Q: The target is small ribosomal subunit protein eS24 from Euryarchaeota: MEIEILNKKKNKLLSREEIKFKVKQNGPTPKKDEMAKKLASQFNIDNDQLVVISSLRSRKGLSETIGYAKLYDDLNVLTRIEGSKKAEATDNKTKEG

The starting nanobody, numbered sequentially along its chain, is: EVQLVESGGGLVQPGGSLRLSCAASGRIPDNWVLAWFRQAPGQEREFVAGIAWKENIKLYADSVRGRFTNSRDNSKNTLYLQMNSLRAEDTAVYYCAALPSSNLLNDDPEKDVKYWGQGTLVTVSS

Co-folded model of the target and the binder:
Amino acid sequence: MEIEILNKKKNKLLSREEIKFKVKQNGPTPKKDEMAKKLASQFNIDNDQLVVISSLRSRKGLSETIGYAKLYDDLNVLTRIEGSKKAEATDNKTKEG
Amino acid sequence: EVQLVESGGGLVQPGGSLRLSCAASGRIPDNWVLAWFRQAPGQEREFVAGIAWKENIKLYADSVRGRFTNSRDNSKNTLYLQMNSLRAEDTAVYYCAALPSSNLLNDDPEKDVKYWGQGTLVTVSS
Repeated sequence: MEIEILNKKKNKLLSREEIKFKVKQNGPTPKKDEMAKKLASQFNIDNDQLVVISSLRSRKGLSETIGYAKLYDDLNVLTRIEGSKKAEATDNKTKEG
Repeated sequence: EVQLVESGGGLVQPGGSLRLSCAASGRIPDNWVLAWFRQAPGQEREFVAGIAWKENIKLYADSVRGRFTNSRDNSKNTLYLQMNSLRAEDTAVYYCAALPSSNLLNDDPEKDVKYWGQGTLVTVSS
């Protein structure tokens, strides 16, 4: 699997980095959670739920997938912006007295 | 500690090709990038290409995409830049750099480089 970052842009209003990337591989289209984990590991993001893959779109006949990712600064910002689909972050411990 | 030594610079005609190498000594952390930057006379140093040290994740400046190819050989601790279809505006001193991958997301990543090489001159001229 080879990944090329095609574009990166800091969105200061939404406290996130927006990344367009291309994946070349000799296998099935990569899964969103696989891509999120790879990007989180590469950019030293401890909680991979901060990486949201908004789309993965394969190019017919080319073994290439175009992807879009959002890398958030913190989970509270992510939850507010992405809504209920990402509101259930289970990585954080519930504090009990 | 990481030390970076570039080689492979020289004089080449427009349309020609050149391959740069960067030998690294010491251990490069897994979530770091090796990158090429360049500086033409009278210009600020600019990002050219980057590659993650452990993952096969690459990044190119728009001005070189499609003409330059970044690669690495981890067994030799070496970064390569294959430069094809060279143009006069590619004339510059090329620097190898090492930096955490998260620093590459910054607006001015050259200011967050941790280790620089001494540079190798590439001249594209008739």

A: All structures and outcomes here come from computational prediction, and none has been measured.

Q: The first trial changes the binder's Asn31 to Tyr and Ile57 to Thr. How does its predicted affinity compare with the starting design's?

A: It falls far short, so the starting design remains the parent, the best so far. In CDR1, Asn31 only grazes the target's Ser41, Gln42 and Asn44, while Ile57 in CDR2 packs against target Ile3, Ile5 and Gln42. The variant has no reliable pose. A small, polar threonine may suit that greasy patch poorly, though the bulky tyrosine could also be responsible.

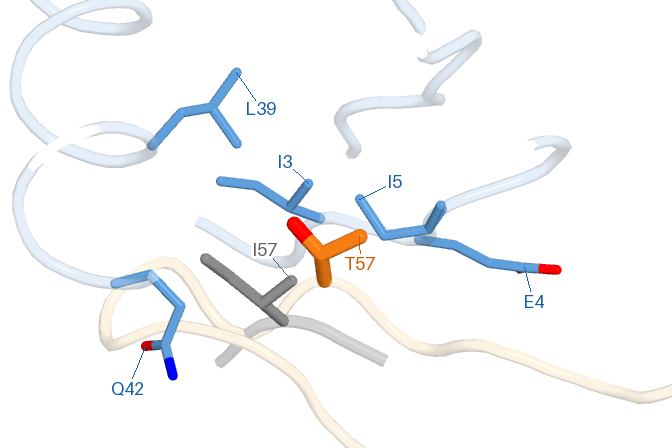
Ile57 to Thr, overlaid on the parent's pose near target Ile3, Ile5 and Gln42, with the old side chain gray, the new one orange and target residues blue. These views use one predicted model apiece and draw its polar contacts as dashes; the text counts only contacts that most of the models share.

Q: Imagine a binder differing from the parent only by Lys58 to Leu and Pro109 to Ile. How would its modelled affinity compare?

A: It is predicted to be higher, and this becomes the parent. In CDR2, Leu58 keeps lysine's backbone hydrogen bonds to target Ile3 and Ile5 and its packing on Glu2, and adds packing on Glu4, plausibly against the carbon stem of that side chain. In CDR3, Ile109 brushes target Lys8, where proline had no steady contact. Binder Leu105 also gains target Ile19, while binder Asp107 loses its salt bridge to Lys12. Either mutation could supply the gain.

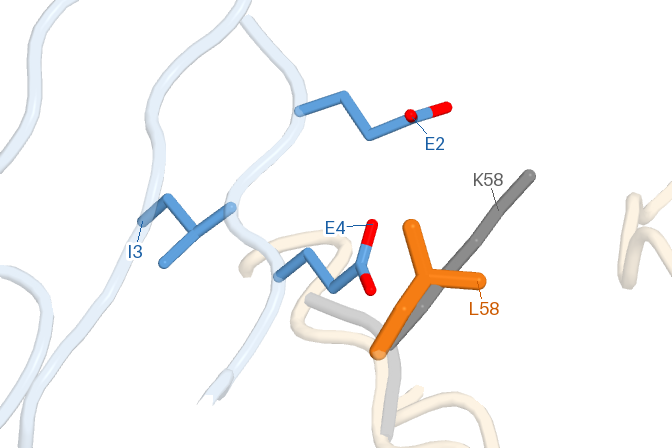
Lys58 to Leu, beside target Glu2, Ile3 and Glu4.

Q: Should I expect Asn56 to Met with Leu58 to Lys to boost binding?

A: No, expect about the same, and the parent stays. In CDR2, Met56 trades asparagine's hydrogen bond to the target's Met1 backbone for packing on Glu2. Lys58 gives up target Glu4 but forms a salt bridge with Glu2. Both positions keep their backbone hydrogen bonds, so these side-chain trades may simply balance.

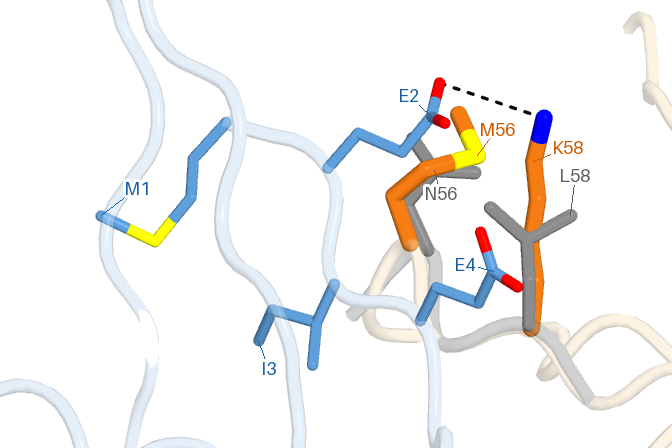
Leu58 to Lys and Asn56 to Met, along target Met1 to Glu4.

Q: Does Leu105 to Tyr with Asp107 to Ala represent a predicted improvement in binding?

A: No, it is a predicted regression, and both are dropped. Leu105 in CDR3 packs against target Glu17, Ile19 and Phe43. Tyrosine keeps Phe43 and hydrogen-bonds to Gln42, but leaves the other two, and binder Arg65 loses its bond to the target's Leu6 backbone. Position 107 has no steady contact either way, so a poorly fitting ring seems the likelier cause.

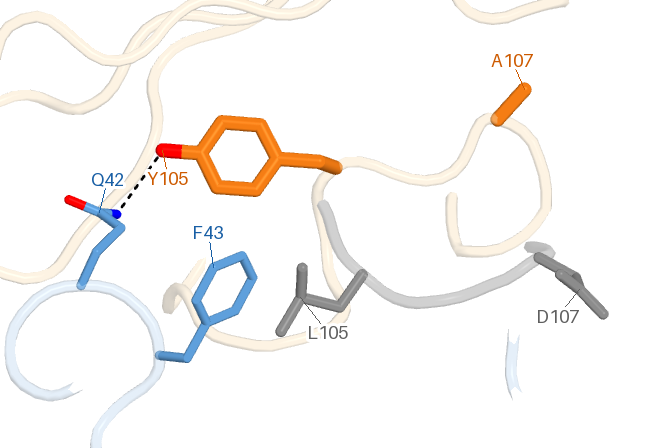
Leu105 to Tyr and Asp107 to Ala near target Gln42 and Phe43, with the parent overlaid on the new pose.

Q: Briefly, what is the predicted binding consequence of Asn31 to Tyr with Leu105 to Glu?

A: A steep decline, leaving the parent in place. Asn31 rests on target Asn44 in the parent, but the variant cannot be placed with confidence. Glutamate would bring a negative charge beside target Glu17 and the nonpolar Ile19 and Phe43. However, Tyr31 has now appeared twice in variants without a clear pose, so it is also suspect.

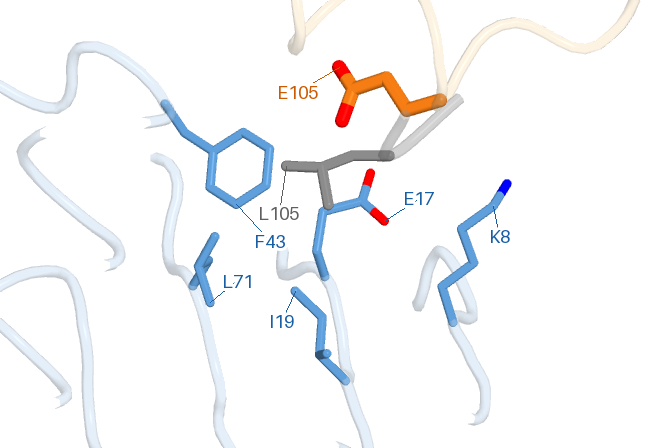
Leu105 to Glu, overlaid on the parent's pose near target Glu17, Ile19 and Phe43.

Q: Consider Asn56 to Asp with Ile109 to Met. Does it raise, lower or preserve predicted binding?

A: It lowers it sharply in the model, and neither is kept. Asp56 retains the backbone bond to target Ile3, but loses the bond to Met1 and lies against Glu2. Met109 loses isoleucine's light touch on target Lys8. Repulsion between Asp56 and Glu2 is a plausible cause, since uncharged methionine was tolerated there.

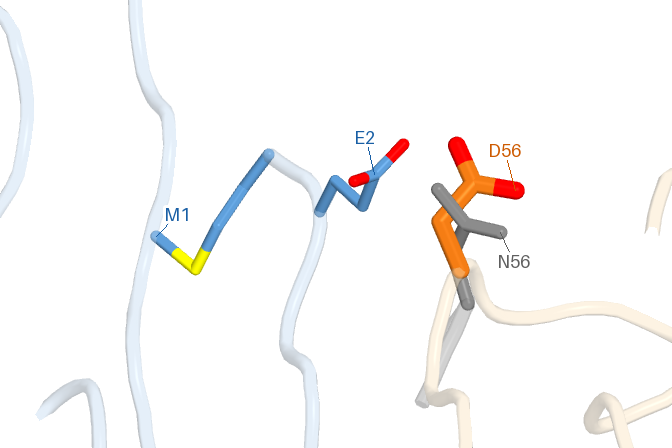
Asn56 to Asp, beside target Met1 and Glu2.

Q: How does Leu58 to Ile with Leu105 to Ile compare with the parent in predicted affinity?

A: It falls well below the parent, which stands. Ile58 keeps the backbone bonds but loses target Glu4. Ile105 keeps leucine's partners and adds target Lys8, while binder Ser101 slips off Phe43. These modest shifts hardly explain so large a drop, although isoleucine branches nearer the backbone and may fit less comfortably.

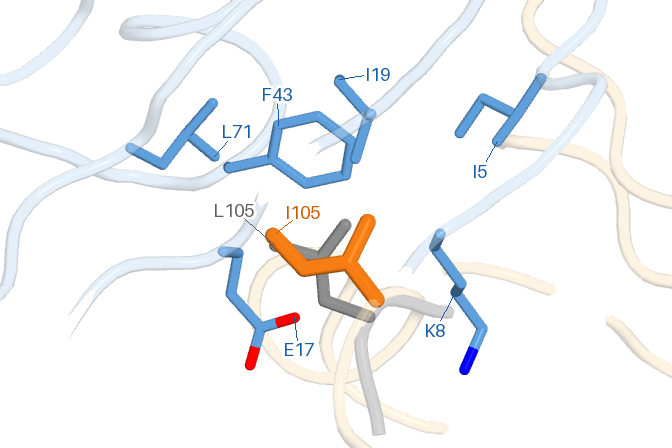
Leu105 to Ile, among target Lys8, Glu17, Ile19 and Phe43.

Q: Imagine the parent with only Asn31 to Leu and Leu105 to Lys. How would its modelled affinity compare?

A: It is predicted to be much lower, so the parent is unchanged. No dependable pose emerges to show what replaces Asn31's contact with target Asn44, or Leu105's with Glu17, Ile19 and Phe43. Lysine might pair with Glu17, but would put a charge against nonpolar neighbours. Losing Asn31 may matter too.

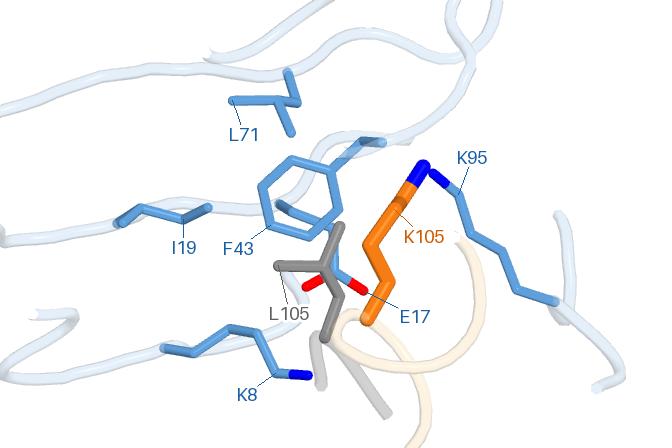
Leu105 to Lys, with target Lys8, Glu17, Ile19 and Phe43.

Q: Should I expect Glu55 to Phe with Ser101 to Ala to boost binding?

A: Yes, a boost is predicted, and both enter the parent. In CDR2, Phe55 gives up glutamate's salt bridge to target Lys38, but still packs on Lys38 and Gln42 and adds Ser41. In CDR3, Ala101 loses serine's hydrogen bond to Gln42 while still packing on Gln42 and Phe43. Binder Ile57 also reaches Phe43, though Asn56 loses its backbone bond to Ile3. Together, the mutations suggest that nonpolar cover on this target helix can outweigh polar bonds that compete with water.

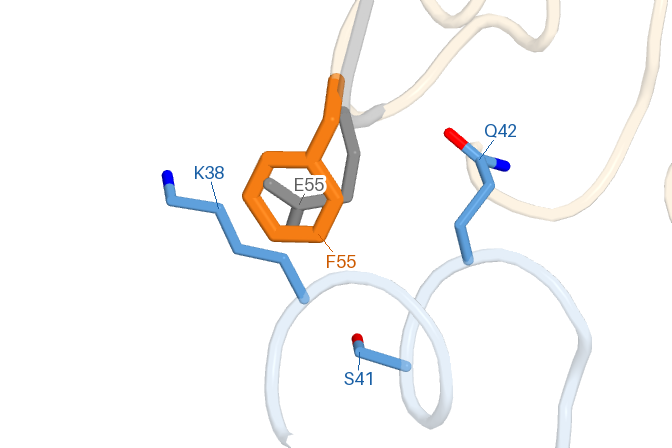
Glu55 to Phe, against target Lys38, Ser41 and Gln42.

Q: Does Lys54 to Arg with Leu58 to Asp improve predicted binding?

A: No, it is a large predicted regression, and neither carries forward. The parent's Lys54, in CDR2, hydrogen-bonds to target Ser41 and, through its backbone, to Gln42. The variant's placement is uncertain. Asp58 would sit by target Glu2 and Glu4, inviting repulsion, and the broader arginine may also disturb the helix contacts.

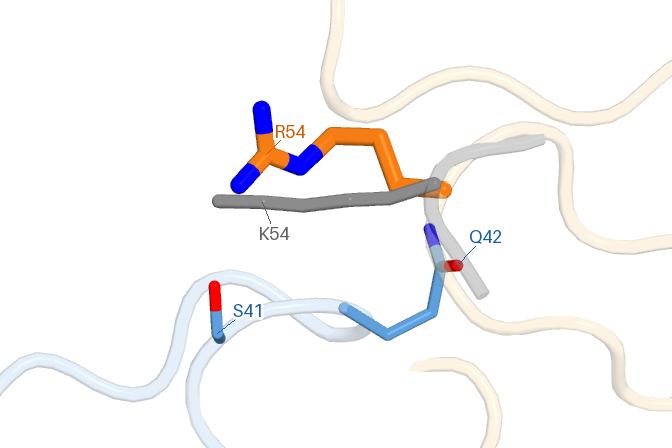
Lys54 to Arg, overlaid on the parent's pose near target Ser41 and Gln42.

Q: In brief, what does Ser102 to Asp with Leu105 to Asn do to predicted binding?

A: It brings a steep decline, and the parent is retained. Ser102 in CDR3 only skims target Phe43, while Leu105 packs against it. No convincing pose remains, perhaps because both replacements bring strongly water-loving groups toward that aromatic ring.

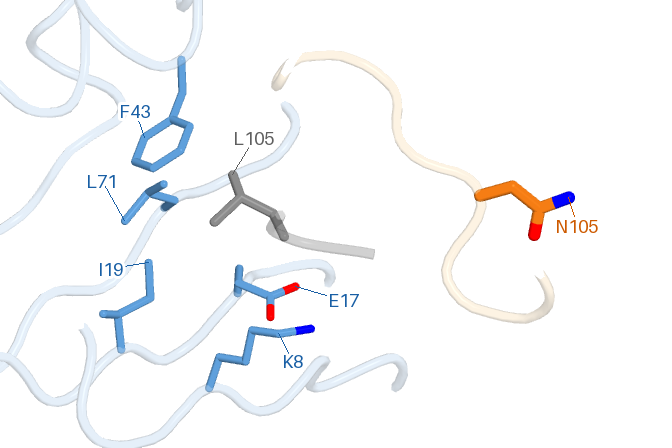
Leu105 to Asn, overlaid on the parent's pose near target Glu17, Ile19 and Phe43.

Q: Consider Val33 to Ala with Leu104 to Phe. Does it raise, lower or preserve predicted binding?

A: The prediction is that it raises it, making this the parent. Position 33 in CDR1 has no steady target contact before or after. In CDR3, Phe104 keeps the backbone hydrogen bond to target Lys8 but loses leucine's packing on Phe43. Binder Leu105 gains target Leu71, while Phe55 stops packing on Ser41 and Gln42. The contacts do not clearly explain the gain, which may come from how the loops settle.

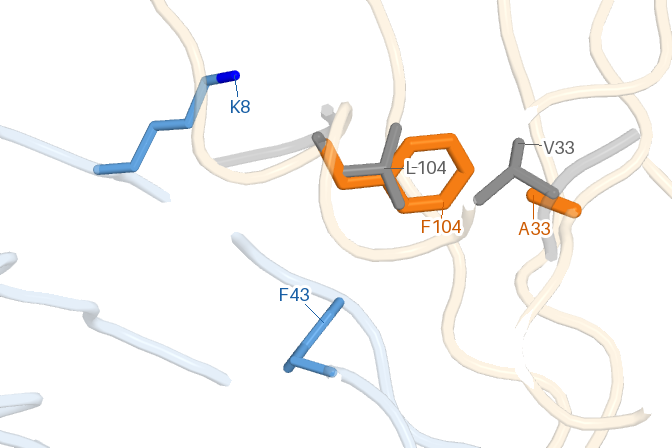
Leu104 to Phe and Val33 to Ala, with target Lys8 and Phe43.

Q: How does Asn56 to Ile with Leu105 to Arg compare with the parent in predicted affinity?

A: It falls far short and is set aside. Asn56 now only grazes target Ile3 and Gln42, whereas Ile56 packs on Glu2 and makes a backbone bond to Ile3. Arg105 keeps leucine's contacts with target Phe43 and Leu71 and adds a salt bridge to Glu17. These added contacts do not account for the loss, but partly burying arginine's charge could be costly.

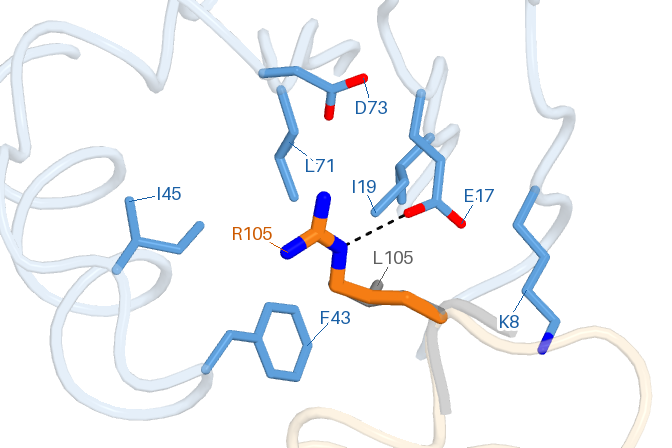
Leu105 to Arg, among target Glu17, Phe43 and Leu71.

Q: Imagine a version differing only by Phe55 to Leu and Leu105 to Met. How would its modelled affinity compare?

A: It is predicted to be far lower, so the parent holds. Leu55 moves from target Lys38 to Ser41 and Gln42, losing the backbone bond to Gln42. Met105 keeps target Phe43 and bonds to Lys8 through its backbone, but exchanges Leu71 for Ile5. Binder Asp30 and Ala52 lose Gln42, and Lys54 loses Ser41. Both replacements are nonpolar, so shape seems to matter as well.

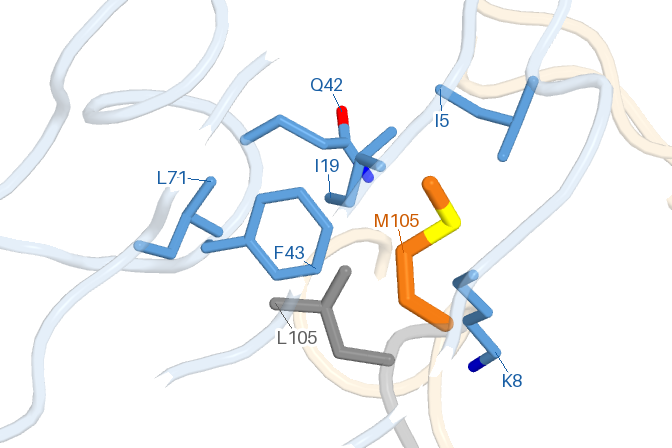
Leu105 to Met, near target Ile5, Lys8, Phe43 and Leu71.

Q: Should I expect Phe55 to His with Ala101 to His to boost binding?

A: No, expect a large decline, and the parent stays. His55 leaves target Lys38 to pack on Gln42. His101 hydrogen-bonds to Gln42 but loses alanine's packing on Phe43. Binder Asp30, Ala52 and Lys54 lose the same contacts as in the previous trial. Both trials replace Phe55, hinting that its ring helps hold this arrangement, though His101 may also crowd it.

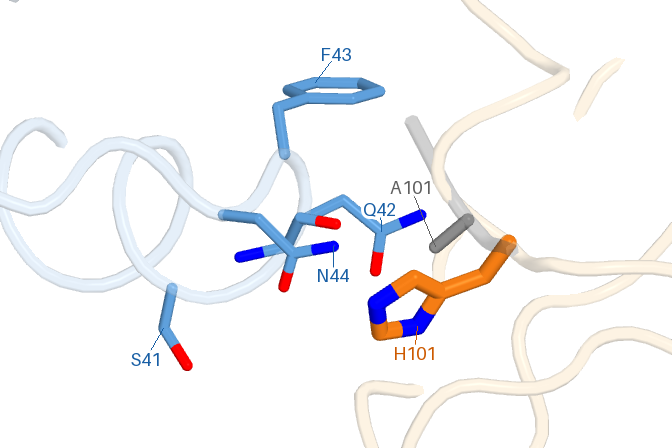
Ala101 to His, beside target Gln42 and Phe43.

Q: Does Ala52 to Thr with Leu99 to Met represent a predicted improvement?

A: No, predicted binding is about the same, and neither is adopted. In CDR2, Thr52 keeps alanine's packing on target Gln42 and adds a hydrogen bond, and binder Phe55 regains packing there. Position 99 in CDR3 has no steady target contact in either form. The new bond may only repay the cost of displacing water.

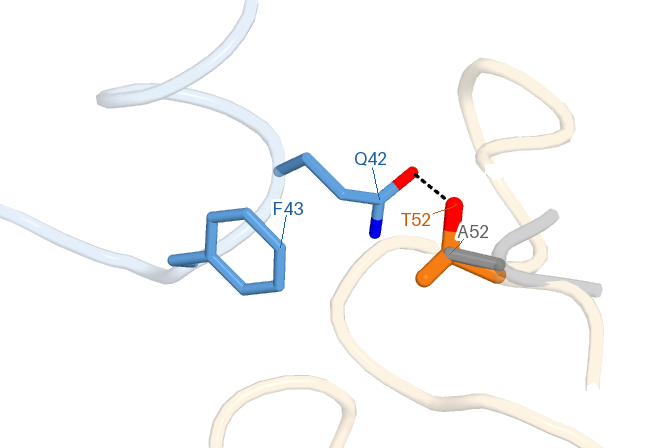
Ala52 to Thr, near target Gln42 and Phe43.

Q: Sum up the predicted binding consequence of Ala52 to Pro with Leu58 to Ala.

A: A severe decline, with no trustworthy pose, so the parent remains. Proline could distort the CDR2 backbone where Ala52 meets target Gln42, and alanine is too short to reproduce Leu58's packing on Glu2 and Glu4. The two effects cannot be separated.

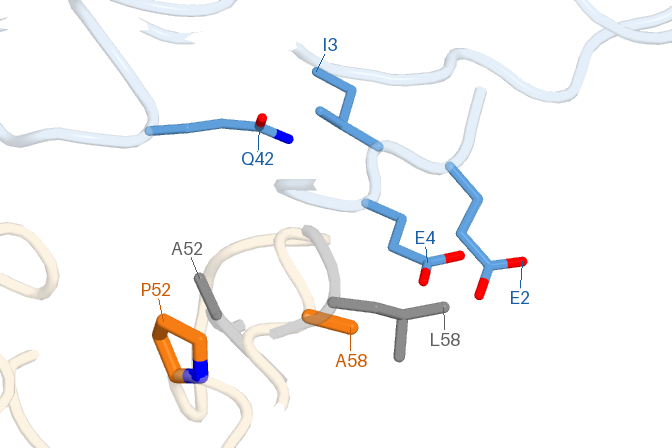
Leu58 to Ala and Ala52 to Pro, with target Glu2, Glu4 and Gln42.

Q: Consider Ile57 to Phe with Leu105 to Thr. Does it raise, lower or preserve predicted binding?

A: It lowers it greatly in the model, and both are discarded. Phe57 keeps target Ile3, Ile5 and Gln42 and reaches Lys38 and Leu39, but loses Phe43. Thr105 keeps Phe43 and swaps Leu71 for Lys8. Binder Asp30, Ala52 and Lys54 all lose contact with Gln42. The ring may be too bulky, the threonine too short, or both.

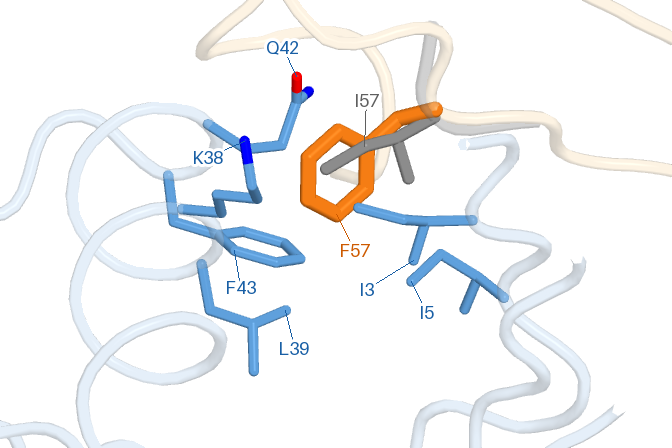
Ile57 to Phe, among target Ile3, Ile5, Lys38, Leu39, Gln42 and Phe43.

Q: Which design comes out best overall?

A: The one carrying Val33 to Ala, Glu55 to Phe, Lys58 to Leu, Ser101 to Ala, Leu104 to Phe and Pro109 to Ile. It has a confidently modelled interface and is predicted to bind far better than the start: EVQLVESGGGLVQPGGSLRLSCAASGRIPDNWALAWFRQAPGQEREFVAGIAWKFNILLYADSVRGRFTNSRDNSKNTLYLQMNSLRAEDTAVYYCAALPASNFLNDDIEKDVKYWGQGTLVTVSS

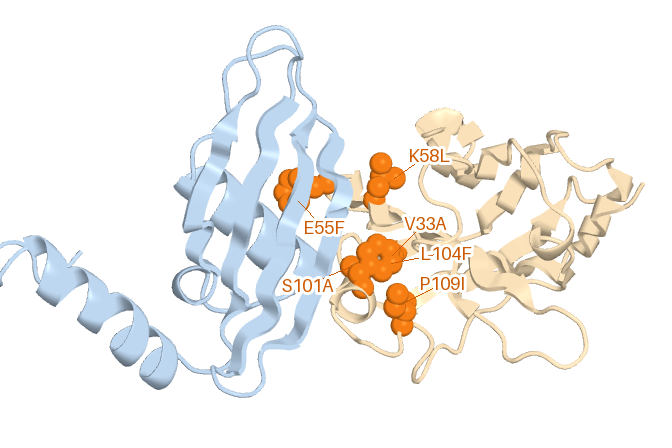
The final complex, with the target pale blue, the binder pale orange and side chains that differ from the start as orange spheres.

Q: What does this target want from a binder?

A: The predictions favor backbone pairing with its first strand and well-fitted nonpolar cover beside its helix. Binder position 58 hydrogen-bonds to the backbone of target Ile3 and Ile5, and suits a side chain long enough to pack alongside, leucine or, in one combination, lysine. Binder Leu59 packs on target Ile5, while framework Tyr60 and Arg65 hold Glu4, the arginine by a salt bridge. The backbones of binder Phe104 and Asn106 bond to target Lys8.

Around target Phe43, the predictions favor medium aliphatic side chains at binder Ile57 and Leu105 and a small one at Ala101. On the helix, they favor binder Phe55 against Lys38, Lys54 bonding to Ser41, and alanine or threonine at 52 against Gln42.

They disfavor acidic residues at binder 56 or 58, near target Glu2 and Glu4, and every tested replacement of Asn31, Phe55, Ile57 or Leu105. Because mutations came in pairs, each individual preference is an inference, but extra hydrogen bonds and salt bridges repeatedly bring no predicted gain.